The target is a DUF309 domain-containing protein from Bacteria.

Target sequence: MEPEFITPNSQRYSVRPFPAYRHLPFTNAHPFLDQDGHSYGEKLTPVDSFTTQNWHHCDEYLYSIDLFNHGFWWEAHERLKYVSIGAGRESEIGQFVQGLIQIAAALLKHFMQEETGASTLAELGAKRLQTFTGLYLGIDVDTLLAQLQDCLKTADAKYPQIHLVIS

Starting antibody, heavy then light chain, each numbered sequentially: VH: QVQLQQSGPGLVKPSGTLSLTCAVSGASITSSHFLSWVRQSPGRGLEWIGGIAANGYTFYSPSLKSRVTMSVDQPKNQFSLHLTSVTAADTAVYYCARKQDVLVYWGQGTLVTVSS VL: DIQLTQSPSSLSVSVGDRVTITCRASQAIFYELAWYQQKPGKAPKLLLYADGIRASGVPSRFSGSGSGTDFTLTISSLQPEDFATYYCQHNSNYQFFGGGTKVEIK

Everything said here about structure and binding is computed, and none of it has been measured.

## Variant 1: heavy 101 and light 94

We begin with the starting design as the incumbent and make two substitutions: heavy aspartate 101 to glutamine, in CDR-H3, and light tyrosine 94 to phenylalanine, in CDR-L3. Together they are predicted to be severely damaging, so the incumbent stays. In the incumbent, heavy Asp101 hydrogen-bonds to the side chain of target Thr116 and to the backbone of Glu115, Thr116 and Gly117, even though target Glu114, another acid, is close by. Light Tyr94 hydrogen-bonds to target Asp34. With both changed, the model no longer places the antibody reliably, so there are no new contacts to read. Phenylalanine lacks the hydroxyl of tyrosine, but the pair can't be separated here.

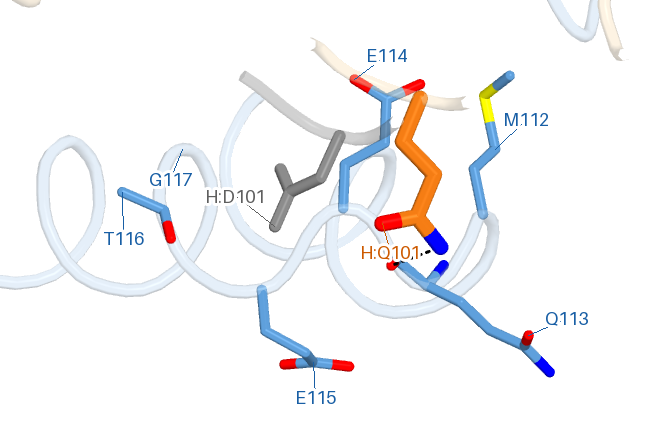
Heavy aspartate 101 to glutamine, with the old side chain in gray, the new one in orange and target residues, including Glu114, Thr116 and Gly117, in blue. Dashes in these pictures mark polar contacts in a single prediction; only those that persist from model to model count as bonds in the text.

## Variant 2: heavy 57, light 49 and light 94

Three substitutions go onto the same incumbent: heavy tyrosine 57 to aspartate in CDR-H2, light tyrosine 49 to isoleucine in the framework, and light tyrosine 94 to arginine. This variant is predicted to destabilize the complex, and it is set aside. Light Arg94 does what its charge suggests, trading a hydrogen bond to target Asp34 for a salt bridge. Elsewhere, though, heavy Ala53 and Phe59 come away from target Phe26, and heavy Asn55 no longer packs against Thr27. One new salt bridge apparently doesn't pay for that loosening, though we can't say which substitution causes it.

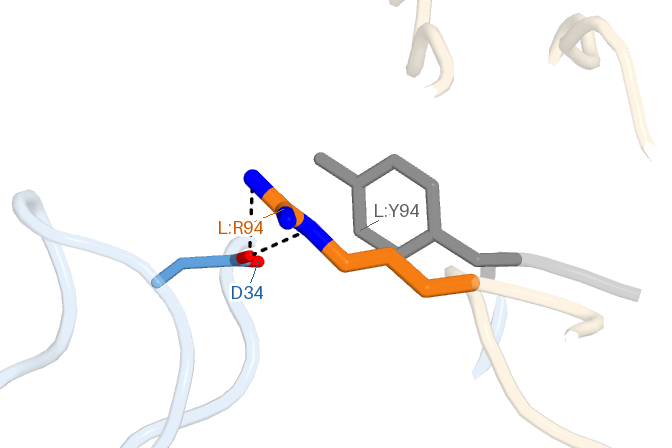
Light tyrosine 94 to arginine, shown with target Asp34.

## Variant 3: heavy 101, light 30 and light 91

Heavy aspartate 101 to glutamine returns, now with light phenylalanine 30 to isoleucine in CDR-L1 and light asparagine 91 to phenylalanine in CDR-L3. The prediction is strongly damaging, and the incumbent holds. The whole antibody shifts. Heavy Gln101 has no lasting contact with the target, and heavy His33, Ala53 and Asn55 lose their packing too. Light Ile30 finds new greasy neighbors in target His77, Ala105 and Leu108, having left Ile101. Glutamine is uncharged and longer than aspartate, which may be why it doesn't recover the hydrogen bonds, but three changes are mixed here.

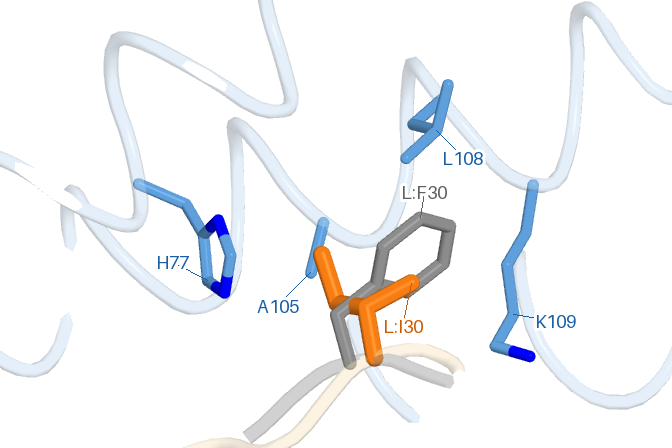
Light phenylalanine 30 to isoleucine, with the old binder laid onto the new pose, near target His77, Ala105 and Leu108.

## Variant 4: light 28

Here is a single substitution, light alanine 28 to leucine, in CDR-L1. It is predicted to be advantageous, and this variant becomes the incumbent. Alanine only grazes target Lys81. Leucine reaches Tyr82 and Ile85 and packs against both, while light Tyr31 gives up a hydrogen bond to Gln98. The likely reason is simple: a larger hydrophobic side chain covers more of a hydrophobic patch.

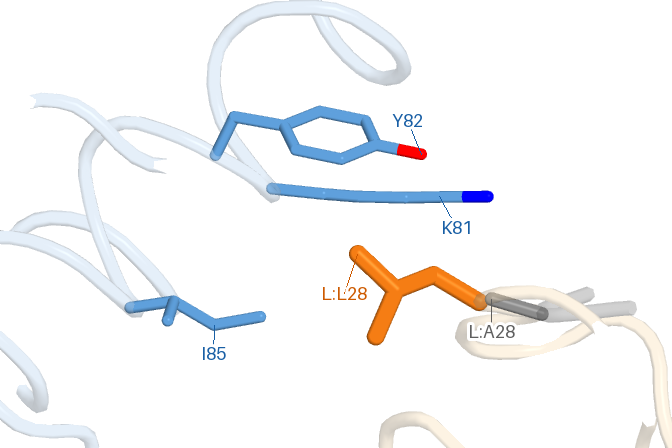
Light alanine 28 to leucine, with target Lys81, Tyr82 and Ile85.

## Variant 5: light 29

Next door, light isoleucine 29 becomes valine. The substitution is predicted to be tolerated, with essentially no change, and the incumbent is kept. Both side chains make only slight contact with target Lys81. Removing one carbon from a residue that does so little at the interface would be expected to matter little.

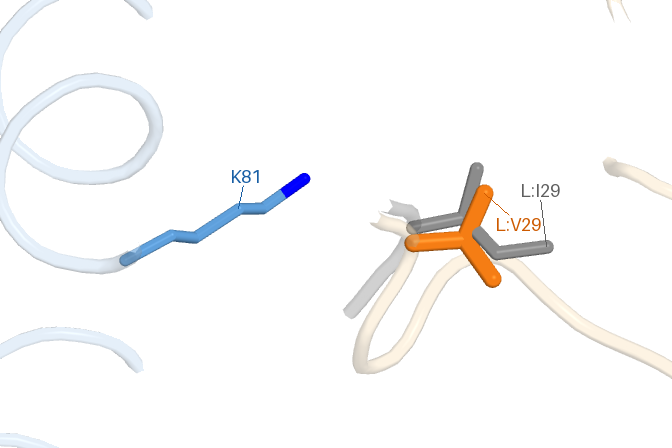
Light isoleucine 29 to valine, beside target Lys81.

## Variant 6: light 28 and light 30

Two CDR-L1 substitutions come together: light leucine 28 to phenylalanine and light phenylalanine 30 to glycine. The pair is predicted to be damaging, and leucine and phenylalanine remain in the incumbent. Light Phe28 keeps the packing on target Tyr82 and Ile85 and adds Lys81. Light Gly30, with no side chain, gives up the packing on Ile101 and merely brushes Lys81. The visible loss is at position 30, which makes it the likelier culprit, though neither change is tested alone.

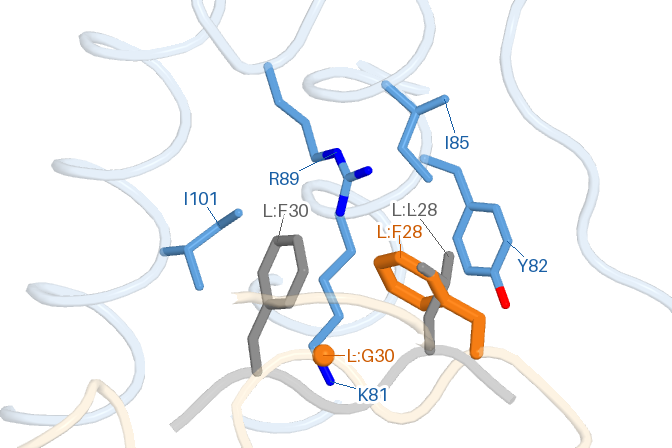
Light leucine 28 to phenylalanine and light phenylalanine 30 to glycine, with target Tyr82, Ile85 and Ile101.

## Variant 7: heavy 33, heavy 34 and light 28

Now heavy histidine 33 goes to threonine and heavy phenylalanine 34 to tyrosine, both in CDR-H1, while light leucine 28 returns to alanine. The set is predicted to destabilize the complex, and the incumbent stands. Heavy Thr33 loses the packing on target Glu114, and light Ala28 loses Tyr82 and Ile85, keeping a hydrogen bond from its own backbone to Lys81. Heavy Tyr34 still packs on Phe26. There are gains, including a salt bridge from heavy Asp101 to Lys109, but they don't compensate. The lost leucine fits the earlier result at position 28, without proving it is the cause.

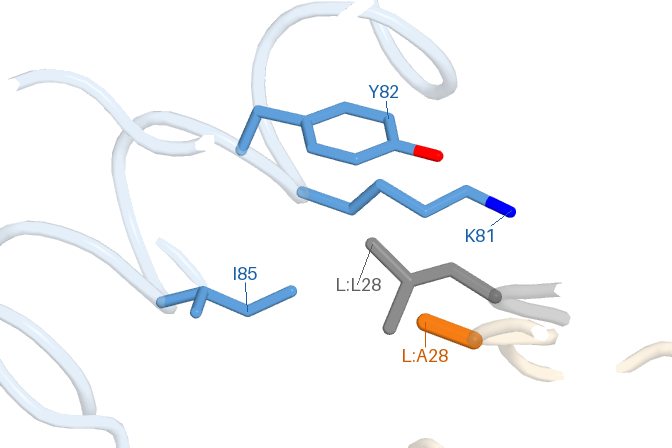
Light leucine 28 to alanine, with target Lys81, Tyr82 and Ile85.

## Variant 8: heavy 59, heavy 101 and light 30

The substitutions are heavy phenylalanine 59 to tyrosine in CDR-H2, heavy aspartate 101 to valine, and light phenylalanine 30 to aspartate. Predicted outcome: strongly damaging, with no change of incumbent. Two of the three look good on paper. Heavy Tyr59 gains hydrogen bonds to the backbone of target Phe26 and Asn28, and light Asp30 forms a salt bridge with Arg89. Heavy Val101, however, only just touches Gly117, and heavy His33 and Val102 lose their packing as well. Valine can't hydrogen-bond through its side chain, a plausible reason for much of the loss.

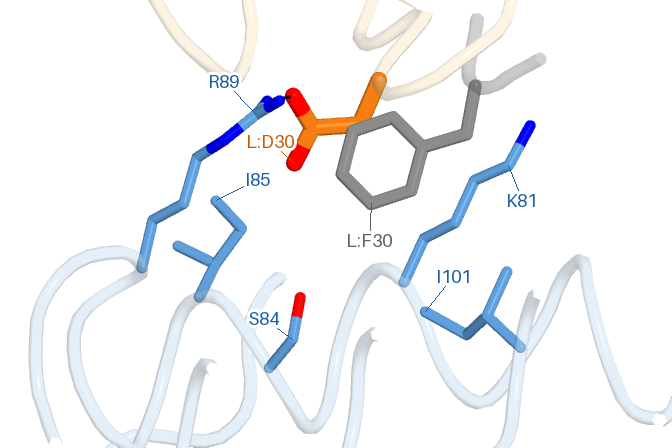
Light phenylalanine 30 to aspartate, with target Lys81, Arg89 and Ile101.

## Variant 9: heavy 55

One substitution: heavy asparagine 55 to glycine, in CDR-H2. It is predicted to be damaging, so asparagine stays. Its side chain hydrogen-bonds to the backbone of target Thr27 and packs on that residue; glycine has no side chain to do either, and makes no steady contact. Heavy Tyr57 also loses its packing on Asn28. Because nothing else is altered, the result belongs to this position.

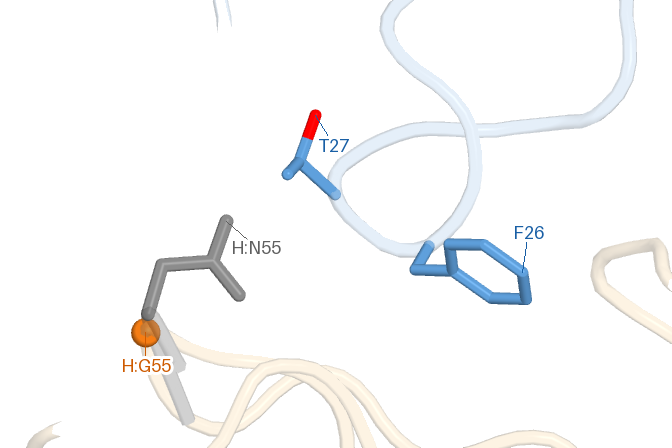
Heavy asparagine 55 to glycine, with target Phe26 and Thr27.

## Variant 10: heavy 34, light 53 and light 92

Heavy phenylalanine 34 to tyrosine appears again, with light isoleucine 53 to threonine in CDR-L2 and light serine 92 to aspartate in CDR-L3. The trio is predicted to stabilize the complex, and all three substitutions carry forward in a new incumbent. The contacts change only modestly. Heavy Tyr34 keeps target Phe26, light Thr53 keeps Thr120 but drops Leu124, and light Asp92 lies loosely among His23, Pro25, Phe26, His30 and Trp74. Light Ser67 gains a hydrogen bond to Arg89. Nothing here clearly explains the improvement or says which change earns it.

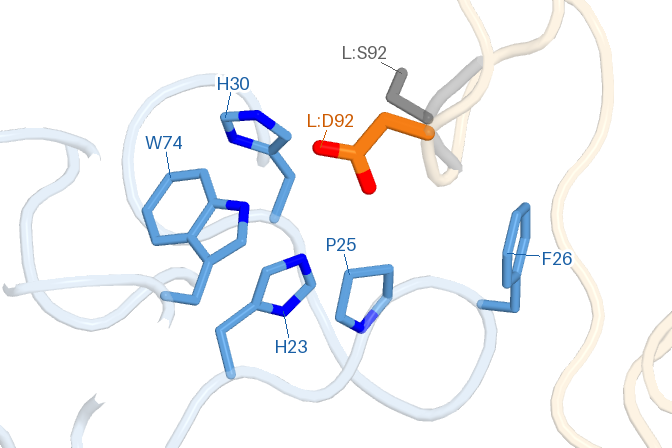
Light serine 92 to aspartate, with target His23, Pro25, Phe26, His30 and Trp74.

## Variant 11: heavy 101 and light 29

Heavy aspartate 101 to tyrosine is paired with light isoleucine 29 to aspartate. The combination is predicted to be severely damaging, and the incumbent is unchanged. Heavy Tyr101 packs on target Gly117 but makes none of aspartate's hydrogen bonds, and heavy His33 and Val102 lose their packing. Heavy Lys99 picks up a salt bridge with Glu114, yet also sits near Lys109, a like charge. Light Asp29 touches Lys81 as lightly as isoleucine did. Tyrosine's bulk may be a poor replacement for a small acid here.

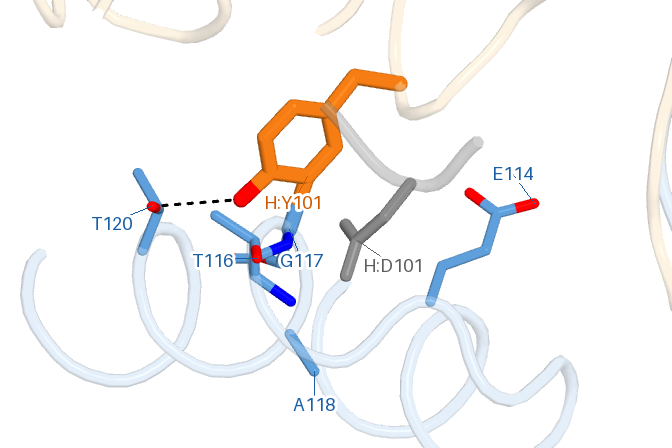
Heavy aspartate 101 to tyrosine, with the old binder laid onto the new pose, near target Glu114, Thr116 and Gly117.

## Variant 12: heavy 33 and heavy 57

Two arginines enter the heavy chain: histidine 33 to arginine in CDR-H1 and tyrosine 57 to arginine in CDR-H2. They are predicted to be advantageous together, and the variant takes over as incumbent. Heavy Arg33 forms a salt bridge with target Glu114, hydrogen-bonds to the backbone of Met112, and packs on Phe26 and Met112. Heavy Arg57 gives up tyrosine's contacts with Thr27 and Asn28 for salt bridges with Asp34 and Asp36. Positive side chains facing acidic residues are a sensible explanation, although the credit can't be divided.

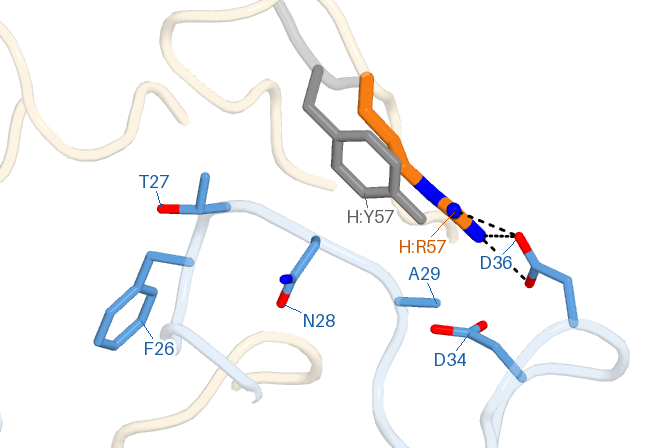
Heavy tyrosine 57 to arginine, with target Ala29, Asp34 and Asp36.

## Variant 13: light 31, light 32 and light 49

On the light chain, tyrosine 31 goes to phenylalanine and glutamate 32 to aspartate, both in CDR-L1, and framework tyrosine 49 to arginine. This is predicted to destabilize the complex, and the incumbent remains. Light Phe31 keeps most of the packing but loses the hydrogen bond to target His77. Light Asp32, shorter than glutamate, loses another bond to His77 and the salt bridge with Lys81. Light Arg49 finds no steady contact. Heavy Asp101 also loses hydrogen bonds to Glu115 and Thr116, so the damage isn't confined to one spot.

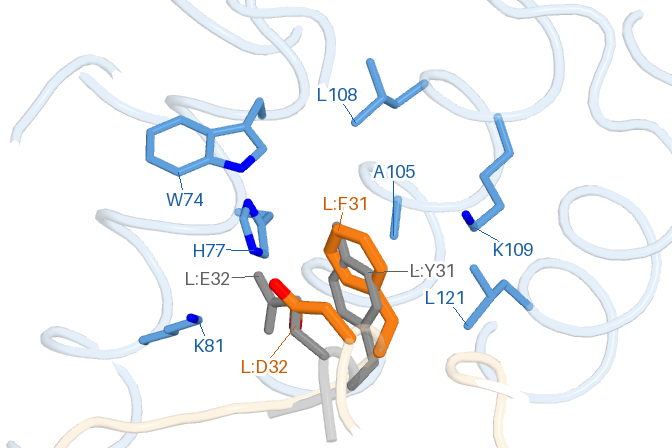
Light tyrosine 31 to phenylalanine and light glutamate 32 to aspartate, with target His77, Lys81 and Leu121.

## Variant 14: light 92

Light aspartate 92 goes back to serine, on its own. The substitution is predicted to be damaging, and aspartate is retained. The contacts differ little: aspartate lies lightly against target His23, Pro25, Phe26 and His30, serine against only the last two. Within this incumbent, then, aspartate is favored over serine, but such faint contacts don't really tell us why.

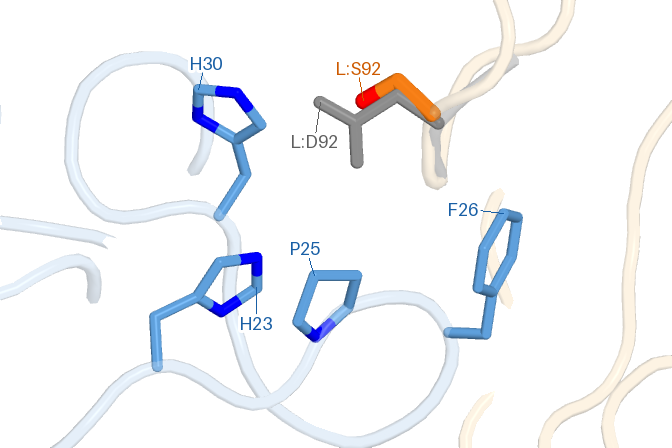
Light aspartate 92 to serine, with target His23, Pro25, Phe26 and His30.

## Variant 15: light 92

The same position now goes from aspartate to arginine. Again the prediction is damaging, and the incumbent keeps its aspartate. Light Arg92 packs on target Pro25, a firmer contact than aspartate has, but it also lies near Lys109. Like charges repel, which may offset the gain. Light Phe30 and Tyr31 lose some of their packing too.

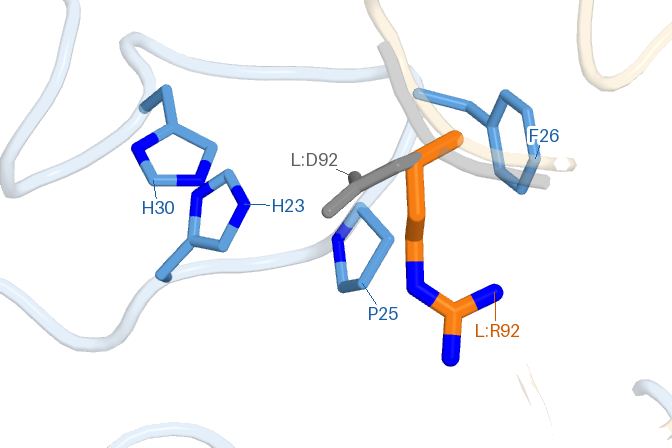
Light aspartate 92 to arginine, with target His23, Pro25, Phe26 and His30.

## Variant 16: heavy 101 and light 93

Heavy aspartate 101 to threonine is combined with light asparagine 93 to lysine, in CDR-L3. The pair is predicted to be strongly damaging, and the incumbent is not replaced. The antibody settles in a different pose. Heavy Thr101 packs on target Phe26 instead of bonding near Thr116. Light Asn93 gives up hydrogen bonds to the backbone of Phe26 and Asn28; as lysine it forms a salt bridge with Glu78 and a hydrogen bond to Tyr82. Those new contacts belong to another arrangement, so they can't be added to the old ones.

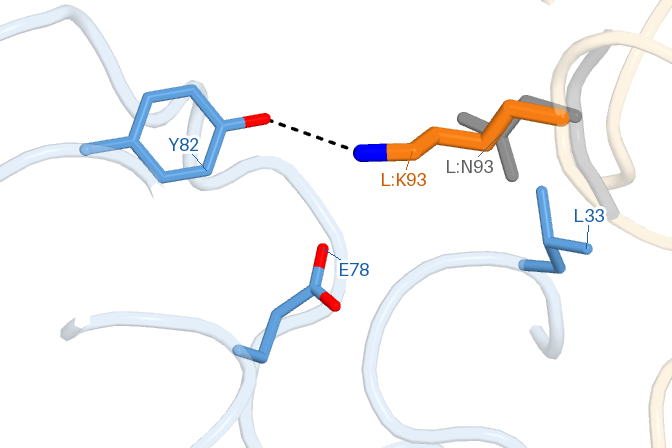
Light asparagine 93 to lysine, with the old binder laid onto the new pose, near target Leu33, Glu78 and Tyr82.

## The overall best

The best design is the incumbent set by the two heavy-chain arginines. It is predicted to be a large improvement on the start, and carries heavy Arg33, Tyr34 and Arg57 with light Leu28, Thr53 and Asp92.

Final antibody, heavy then light chain: VH: QVQLQQSGPGLVKPSGTLSLTCAVSGASITSSRYLSWVRQSPGRGLEWIGGIAANGRTFYSPSLKSRVTMSVDQPKNQFSLHLTSVTAADTAVYYCARKQDVLVYWGQGTLVTVSS VL: DIQLTQSPSSLSVSVGDRVTITCRASQLIFYELAWYQQKPGKAPKLLLYADGTRASGVPSRFSGSGSGTDFTLTISSLQPEDFATYYCQHNDNYQFFGGGTKVEIK

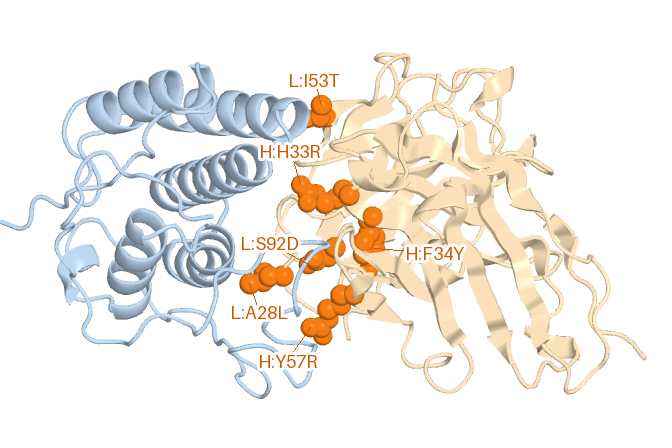
The whole final complex, with the target in pale blue, the binder in pale orange and the side chains that differ from the start as orange spheres.

## What this target wants

The predictions favor keeping heavy Asp101 above all. Glutamine, valine, tyrosine and threonine all come with large predicted losses there, though always alongside other substitutions. What they fail to reproduce is a small acidic side chain bonding to the backbone at target residues 115 to 117.

Around the loop from target Phe26 to Asp36, heavy position 55 needs a side chain that can hydrogen-bond, as asparagine does; glycine alone is damaging. Arginines at heavy 33 and 57 suit the acids Glu114, Asp34 and Asp36, but they are tested only as a pair. An aromatic residue at heavy 34 keeps contact with Phe26.

On the light chain, position 28 favors a sizeable hydrophobic side chain against Tyr82 and Ile85. Leucine beats alanine cleanly, while phenylalanine is unresolved. An aromatic at 30, tyrosine at 31 and glutamate at 32 look worth keeping, on evidence from combined changes. Aspartate at 92 is favored over both serine and arginine, for reasons the contacts leave open. Position 29 accepts valine in place of isoleucine.

What to avoid is trading an established hydrogen bond for bulk or grease, or counting one attractive new salt bridge as a gain while the rest of the interface loosens.